Designing a helical minibinder against a DUF2141 domain-containing protein

How does a small helical protein hold a surface made of loops? The site on this target, a DUF2141 domain-containing protein from Pseudomonadota, mixes hydrophobic side chains with positively charged arginines and exposed backbone. A binder has to cover the oily parts while finding partners for the polar groups it takes away from water.

Target sequence: MSTRRSVMQKLSLLAILCTLSATSAFAGDLTVKVSGVAGATGQVGCGLHASGATFPMGQTPAQVWVPANPAGVTCRFEGVAPGAYAVAVSHDLNGNRKTDTNFLGMPTEAWGVSNNVRPGLRAPRFDEARFAVPAEGATISVRIAR

Starting binder, 72 residues: HLSREEQIAITKSLLAEAEDLMKFVSEKFGQSFDDVLEEFKNDGSKDPEDYEILKKIKGAYVLLKRILRELQ

In silico complex, binder last:
Amino acid sequence: MSTRRSVMQKLSLLAILCTLSATSAFAGDLTVKVSGVAGATGQVGCGLHASGATFPMGQTPAQVWVPANPAGVTCRFEGVAPGAYAVAVSHDLNGNRKTDTNFLGMPTEAWGVSNNVRPGLRAPRFDEARFAVPAEGATISVRIAR
Amino acid sequence: HLSREEQIAITKSLLAEAEDLMKFVSEKFGQSFDDVLEEFKNDGSKDPEDYEILKKIKGAYVLLKRILRELQ
């Protein structure tokens, strides 16, 4: 009745602890509330970026597109692993699911980024728009403008 | 192979984009584009990346105006 039962109890506690650690692998949702939408034409696109390599206008597999609504829209990213991110938002008036730009690569449609960073003329940098998403998820607000 | 008329139309379109950018800058900073550019040139506290952008806008405008004159 011995030391083998005690070892089995300790192994079961380790299995329970591993099971509890596995529940933290189910990351929460990131909700992005978008304001400043000028009208109901087209779509609003939200891109979730994990690095400056793609931020703000590069392609990311984590994109959400919703119909435009002047009352505001919500982009929801499901199952976001804990970490540092930046969000870029654009109003795509023609529905092509691309950020239309001029010949200098500057957006011609309304846009905004996480932390509501708006530099003078340059694009926002990832580090300026960077925020933490904890394991339970997060809600942020982004305001767009031309 | 683009015709002269097509080259004129493209050049006018690009020039309109440059003029829209100059207008945007003027509205954002509350002064003429050339005054904004001169301010950034002379004020070392201004963001150097913004100054490079202003120079690119002006350079594109000047070049496109010249190209258009030569095509017409």
């Amino acid at each position: 009745m011995s030391t083998r039962r005690s070892v089995m109890q300790k192994l079961s506690l380790l299995a329970i602890l591993c099971t509890l650690s596995a529940t933290s692998a189910f990351a929460g949702d990131l909700t992005v509330k978008v304001s400043g939408v000028a009208g109901a034409t087209g779509q609003v696109g939200c891109g979730l970026h994990a690095s400056g390599a793609t931020f703000p206008m590069g392609q990311t597999p984590a994109q959400v597109w919703v119909p435009a609504n002047p009352a505001g829209v919500t982009c929801r990213f499901e199952g976001v692993a804990p970490g540092a991110y930046a969000v870029a938002v654009s109003h795509d008036l023609n529905g092509n699911r691309k950020t239309d730009t001029n010949f200098l690569g500057m957006p011609t449609e309304a846009w905004g980024v996480s932390n509501n960073v708006r530099p003078g003329l340059r694009a926002p940098r990832f580090d300026e728009a960077r925020f933490a998403v904890p394991a339970e998820g997060a809600t942020i607000s982004v305001r767009i403008a031309r | 192979h683009l015709s002269r008329e097509e080259q004129i139309a493209i050049t006018k379109s690009l020039l309109a984009e440059a003029e829209d950018l100059m207008k945007f800058v003027s509205e954002k900073f509350g002064q003429s584009f050339d005054d904004v550019l001169e301010e950034f040139k002379n004020d070392g506290s201004k963001d150097p990346e913004d100054y490079e952008i202003l120079k690119k806008i002006k350079g594109a405008y000047v070049l496109l105006k010249r190209i258009l004159r030569e095509l017409q």

All structures and binding effects here come from computation, and none is a laboratory measurement.

At the start, helices 1 and 3 of the binder meet two stretches of target loop, one carrying N102, F103, L104 and M106, the other G120, L121, R122 and R125. Every substitution is made in the binder. Each candidate is built from, and compared with, the working design, meaning the best one so far.

1. What happens when D47Y and E49Q remove negative charges from helix 3 and the loop before it? Result: the modelled interface deteriorates sharply. Binder D47 originally forms a salt bridge with target R122, while E49 lies against R122 and pairs with target R125. The candidate has no reliable placement on the target. Lost charge pairing is a plausible cause, as is the bulk of tyrosine, but the two substitutions cannot be judged separately. Neither is kept.

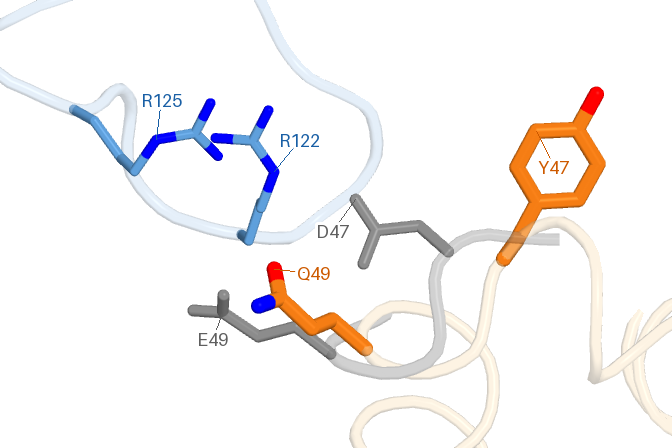
D47Y and E49Q with target R122 and R125, showing old side chains in gray, new ones in orange and target residues in blue. The close-ups each come from a single predicted structure, whose polar contacts are dashed; the text goes by what most predictions agree on, which may be fewer bonds.

2. What does D50E, which lengthens an acid in helix 3 by one carbon, do? Result: the modelled interface deteriorates severely. Binder D50 nestles against target G120 and L121 and hydrogen-bonds to the backbone of L121 and R122. With glutamate, no dependable bound structure emerges. The charge is the same, so the likely issue is reach, since hydrogen bonds demand close control of distance and angle. D50 stays.

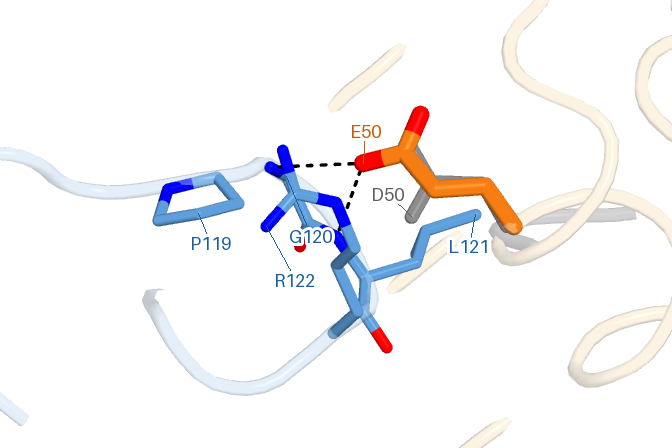
D50E with target P119, G120, L121 and R122.

3. How do the smaller side chains of E17A in helix 1 and I57T in helix 3 fare? Result: there is a large deterioration in the modelled interface. Binder E17 touches target N102 and F103 and hydrogen-bonds to the F103 backbone, while I57 rests against target L104. Alanine cannot make that side-chain bond, and threonine offers less hydrophobic surface. Either loss might explain why the candidate cannot be positioned with confidence. Both substitutions are dropped.

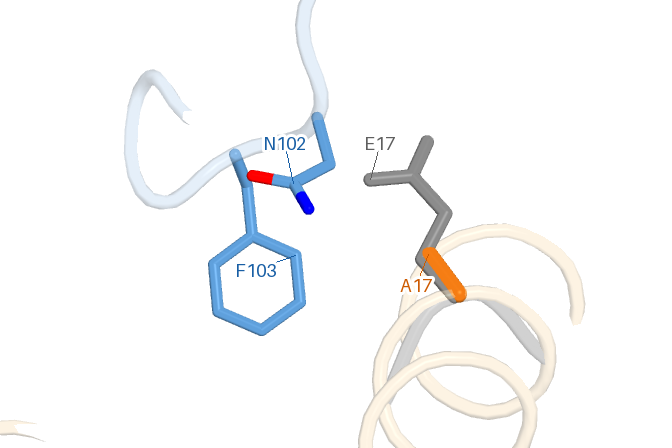
E17A with target N102 and F103, the candidate laid onto the earlier design's pose.

4. And if D50G removes the side chain at position 50 altogether? Result: the modelled interface deteriorates greatly, and no trustworthy binding arrangement is found. Glycine has no carboxylate to offer the backbone of target L121 and R122, and it also tends to loosen helices. Taken with D50E, this suggests that the site needs both the chemistry and the length of aspartate, which is retained.

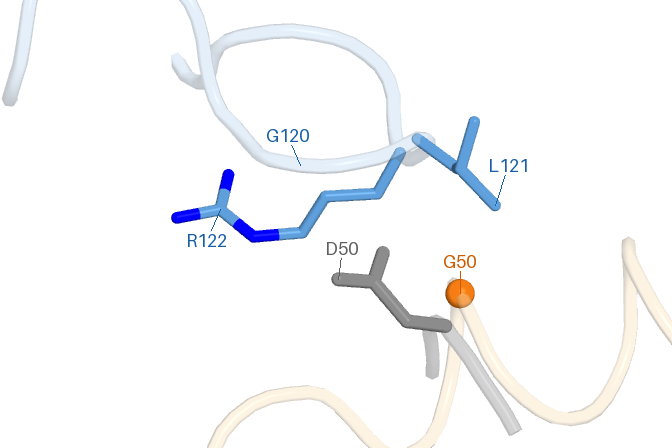
D50G with target G120, L121 and R122.

5. What follows from L14K, which puts a positive charge into helix 1? Result: the modelled interface holds about level. Binder L14 lies against target F103, whereas lysine only grazes it, and binder I57 also loses its contact with target L104. These losses cost little, so position 14 may be a minor part of the hydrophobic patch. With no gain, L14 remains.

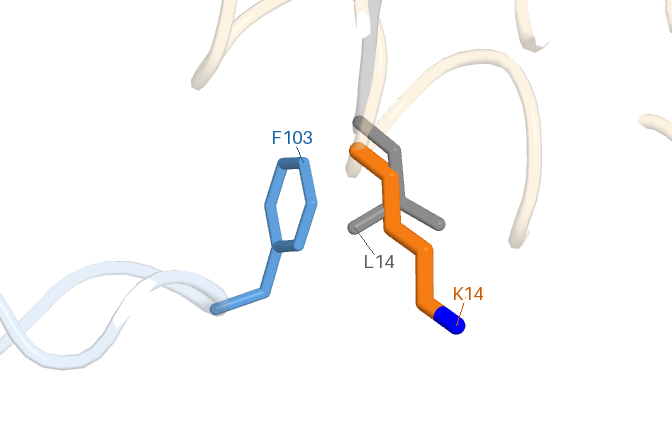
L14K with target F103.

6. What is the effect of F29Y, adding a hydroxyl to a ring in helix 1? Result: the modelled interface improves. Binder F29 sits against target L121, while tyrosine makes only light contact with G120 and L121. The contacts do not explain the gain, and no new hydrogen bond to the target appears. F29Y enters the working design.

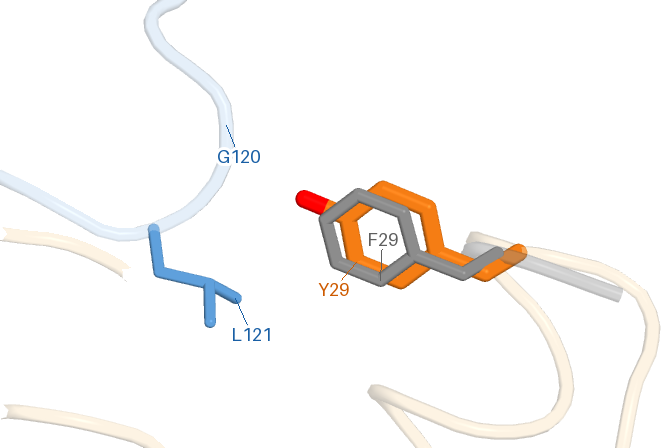
F29Y with target G120 and L121.

7. Does S26A, also in helix 1, make a difference? Result: the modelled interface is essentially unchanged. Neither serine nor alanine maintains contact with the target. Alanine generally favors helices, but any such benefit does not show here, and S26 stays.

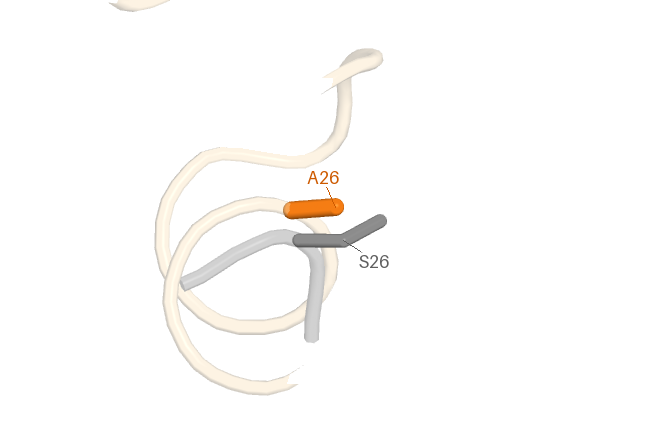
S26A, with no target residue near enough to draw.

8. What comes of shortening one side chain with E17D while enlarging another, in helix 3, with A60I? Result: the modelled interface is about as good as before. Binder D17 still touches target F103, but lacks the backbone hydrogen bond and the N102 contact of E17. Isoleucine meets F103 as A60 does, while binder L14 loses touch with it. The larger hydrophobic group might offset these losses, or they may simply be affordable. The pair is not adopted.

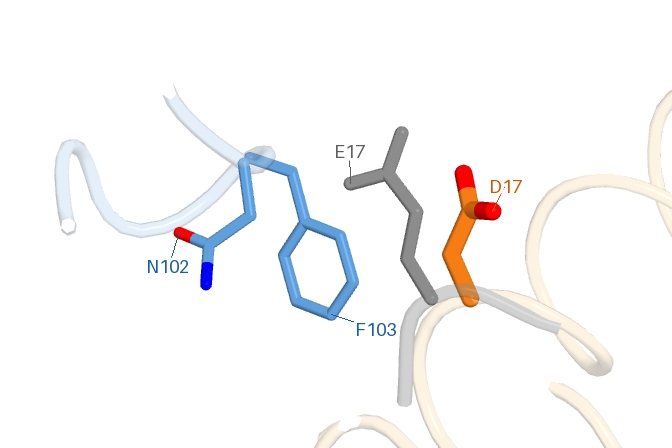
E17D with target N102 and F103.

9. How does helix 3 respond to the aromatic ring of L54Y? Result: the modelled interface suffers a steep deterioration. Binder L54 makes hydrophobic contact with target L121, but with tyrosine the complex has no convincing arrangement. A longer, rigid ring with a polar tip probably fits poorly in the space that leucine fills. L54 is kept.

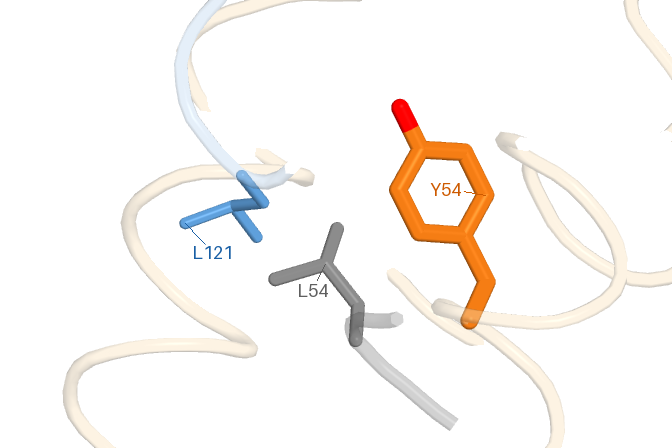
L54Y with target L121.

10. What happens in helix 1 when E17Q removes a charge and L21S trades a hydrophobic side chain for a small polar one? Result: this pair improves the modelled interface. Binder Q17 preserves the contacts with target N102 and F103, including the backbone hydrogen bond. S21 gives up leucine's packing against target N102, L104 and M106, and hydrogen-bonds to N102 instead. Nearby, binder D20 gains a salt bridge with target R146, and binder F24 now meets M106 and R146.

The smaller serine may let the helix settle differently and bring these neighbors into play, although neither substitution can be credited alone. Both join F29Y in the working design.

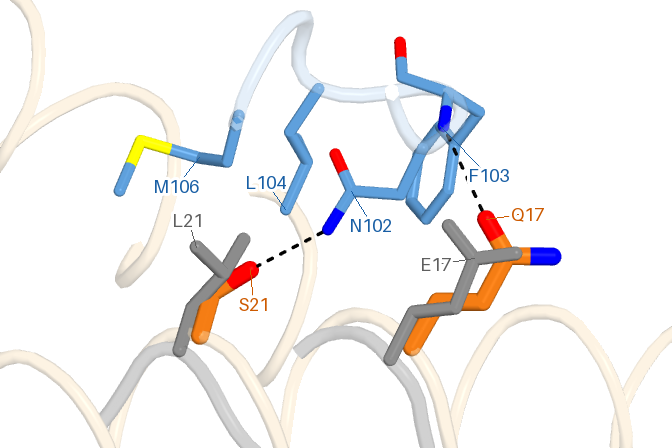
E17Q and L21S with target N102, F103, L104 and M106.

11. What about V25T, which swaps a methyl for a hydroxyl in helix 1? Result: little changes in the quality of the modelled interface. Binder V25 lies against target L121, and threonine only brushes L121 and M106. Its similar branched shape may be why the added polarity is tolerated. V25 remains.

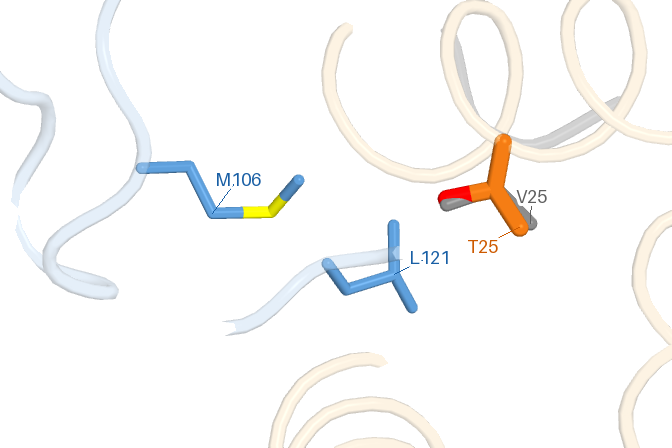
V25T with target M106 and L121.

12. What does the long, charged side chain of A60R do in helix 3? Result: the modelled interface deteriorates heavily. Binder A60 touches target F103, but arginine finds no lasting partner on the target. Binder L14 also loses F103, and Q17 loses both its N102 contact and its hydrogen bond to the F103 backbone. Since isoleucine is tolerated here alongside E17D, arginine's charge or length seems a likelier cause than any increase in size. A60 stays.

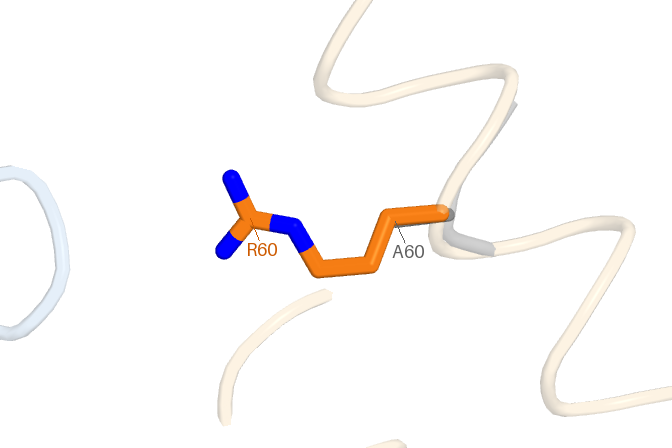
A60R, with the old binder laid onto the new pose and no target residue near enough to draw.

13. How does S26A behave now that the working design carries E17Q and L21S? Result: the modelled interface again neither improves nor deteriorates appreciably. Position 26 still has no persistent contact with the target, whichever side chain it holds, and serine is retained.

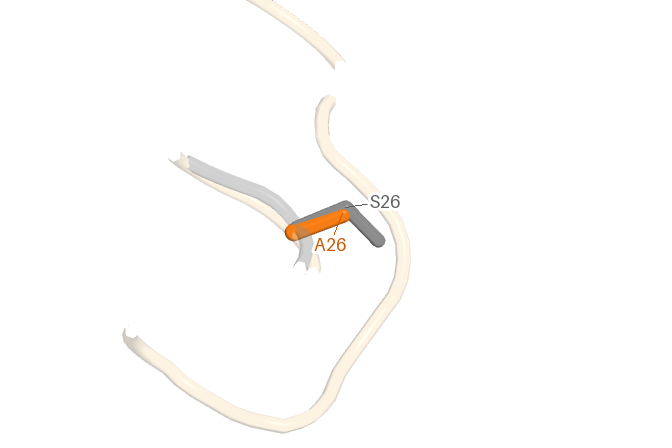
S26A, with no target residue within drawing range.

14. What if L54I moves the branch point of this helix 3 side chain? Result: the modelled interface comes out much the same. Isoleucine keeps the contact with target L121, and binder F24 reaches L121 too. Set beside L54Y, this suggests a preference for a leucine-sized aliphatic group, with some freedom of shape. The working design keeps L54.

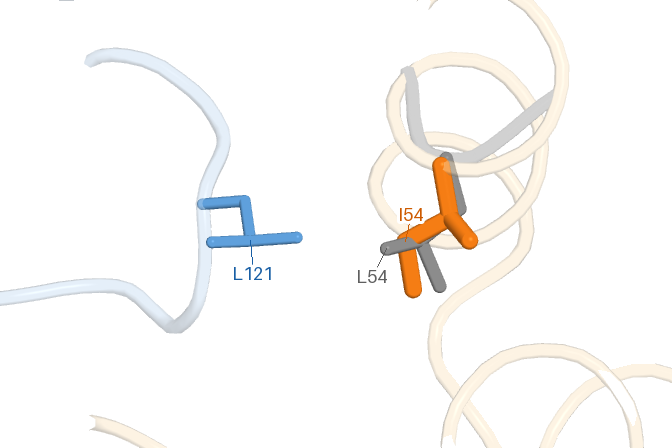
L54I with target L121.

15. What does the extra hydrophobic bulk of A18V bring to helix 1? Result: the modelled interface shows no real change in quality. In the working design, binder A18 only skims target F103 and L104, and valine engages both more fully. However, binder I57 loses L104, while A60 and L64 lose F103. A gain on helix 1 appears to be paid for on helix 3, and A18 stays.

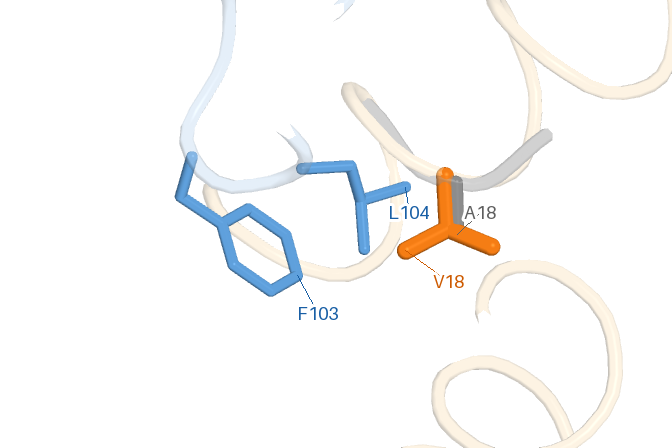
A18V with target F103 and L104.

16. How does helix 3 take the short, neutral side chain of E49T? Result: the modelled interface is roughly unaffected. Threonine still touches target R122 but gives up the salt bridge with target R125. That bridge therefore looks dispensable, which casts suspicion on D47Y in candidate 1, though that substitution is never tested alone. E49 is retained.

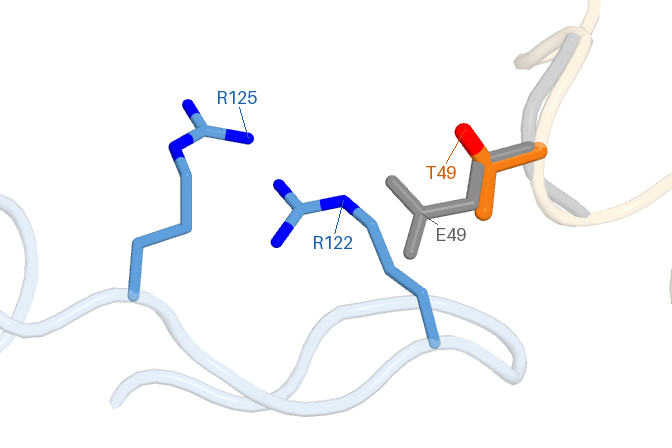
E49T with target R122 and R125.

17. What follows when M22Q in helix 1 and V36T in helix 2 make the binder more polar? Result: the modelled interface stays about where it is. Neither position is in sustained contact with the target, before or after, which fits the lack of effect. Neither substitution is carried forward.

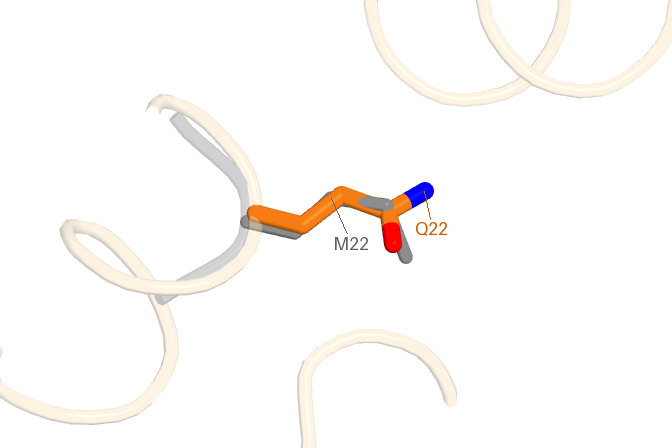
M22Q, with no target residue near enough to draw.

18. What is the combined effect of Q17I in helix 1 and E49Y in helix 3? Result: the modelled interface deteriorates by a wide margin. Binder I17 still touches target N102 and F103 but cannot make glutamine's hydrogen bond to the F103 backbone. Y49 meets target R122 without pairing with R125. Binder K56 also loses its hydrogen bond to the backbone of target L104, and binder L64 loses F103.

Earlier candidates tolerate the loss of the position 17 bond or the R125 bridge. The cause may thus be accumulated losses or the poor fit of either new side chain. Both substitutions are discarded.

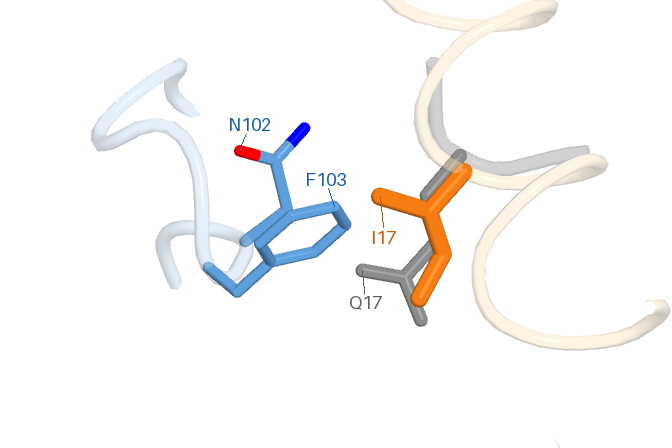
Q17I with target N102 and F103.

The best design overall is candidate 10, which carries E17Q, L21S and F29Y. Its modelled interface improves greatly on the starting one and is predicted with confidence.

Final binder: HLSREEQIAITKSLLAQAEDSMKFVSEKYGQSFDDVLEEFKNDGSKDPEDYEILKKIKGAYVLLKRILRELQ

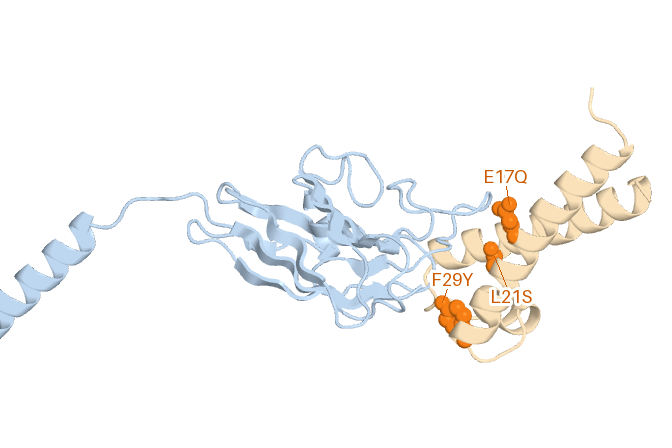
The whole final complex, with the target in pale blue, the binder in pale orange and the side chains that differ from the start as orange spheres.

So what does this target want? At its L121 and R122 loop, the predictions favor aspartate at binder position 50 to hydrogen-bond with the backbone, and leucine or isoleucine at 54 against L121. Binder V25, Y29 and I53 complete the cover of L121, with tyrosine preferred to phenylalanine at 29. Keeping binder D47 opposite target R122 is prudent, while the charge at 49 appears optional.

Around target F103 and L104, the predictions favor a hydrophobic surface, supplied by binder L14, I57, A60 and L64, with hydrogen bonds from Q17 and K56 to the target backbone. They favor Q17 together with a small, polar S21 facing target N102, a combination that brings binder D20 to target R146 and binder F24 to M106 and R146.

The predictions argue against lengthening or removing the side chain at 50, and against tyrosine at 54 or arginine at 60. They also disfavor three pairs whose members are not tested separately: D47Y with E49Q, E17A with I57T, and Q17I with E49Y.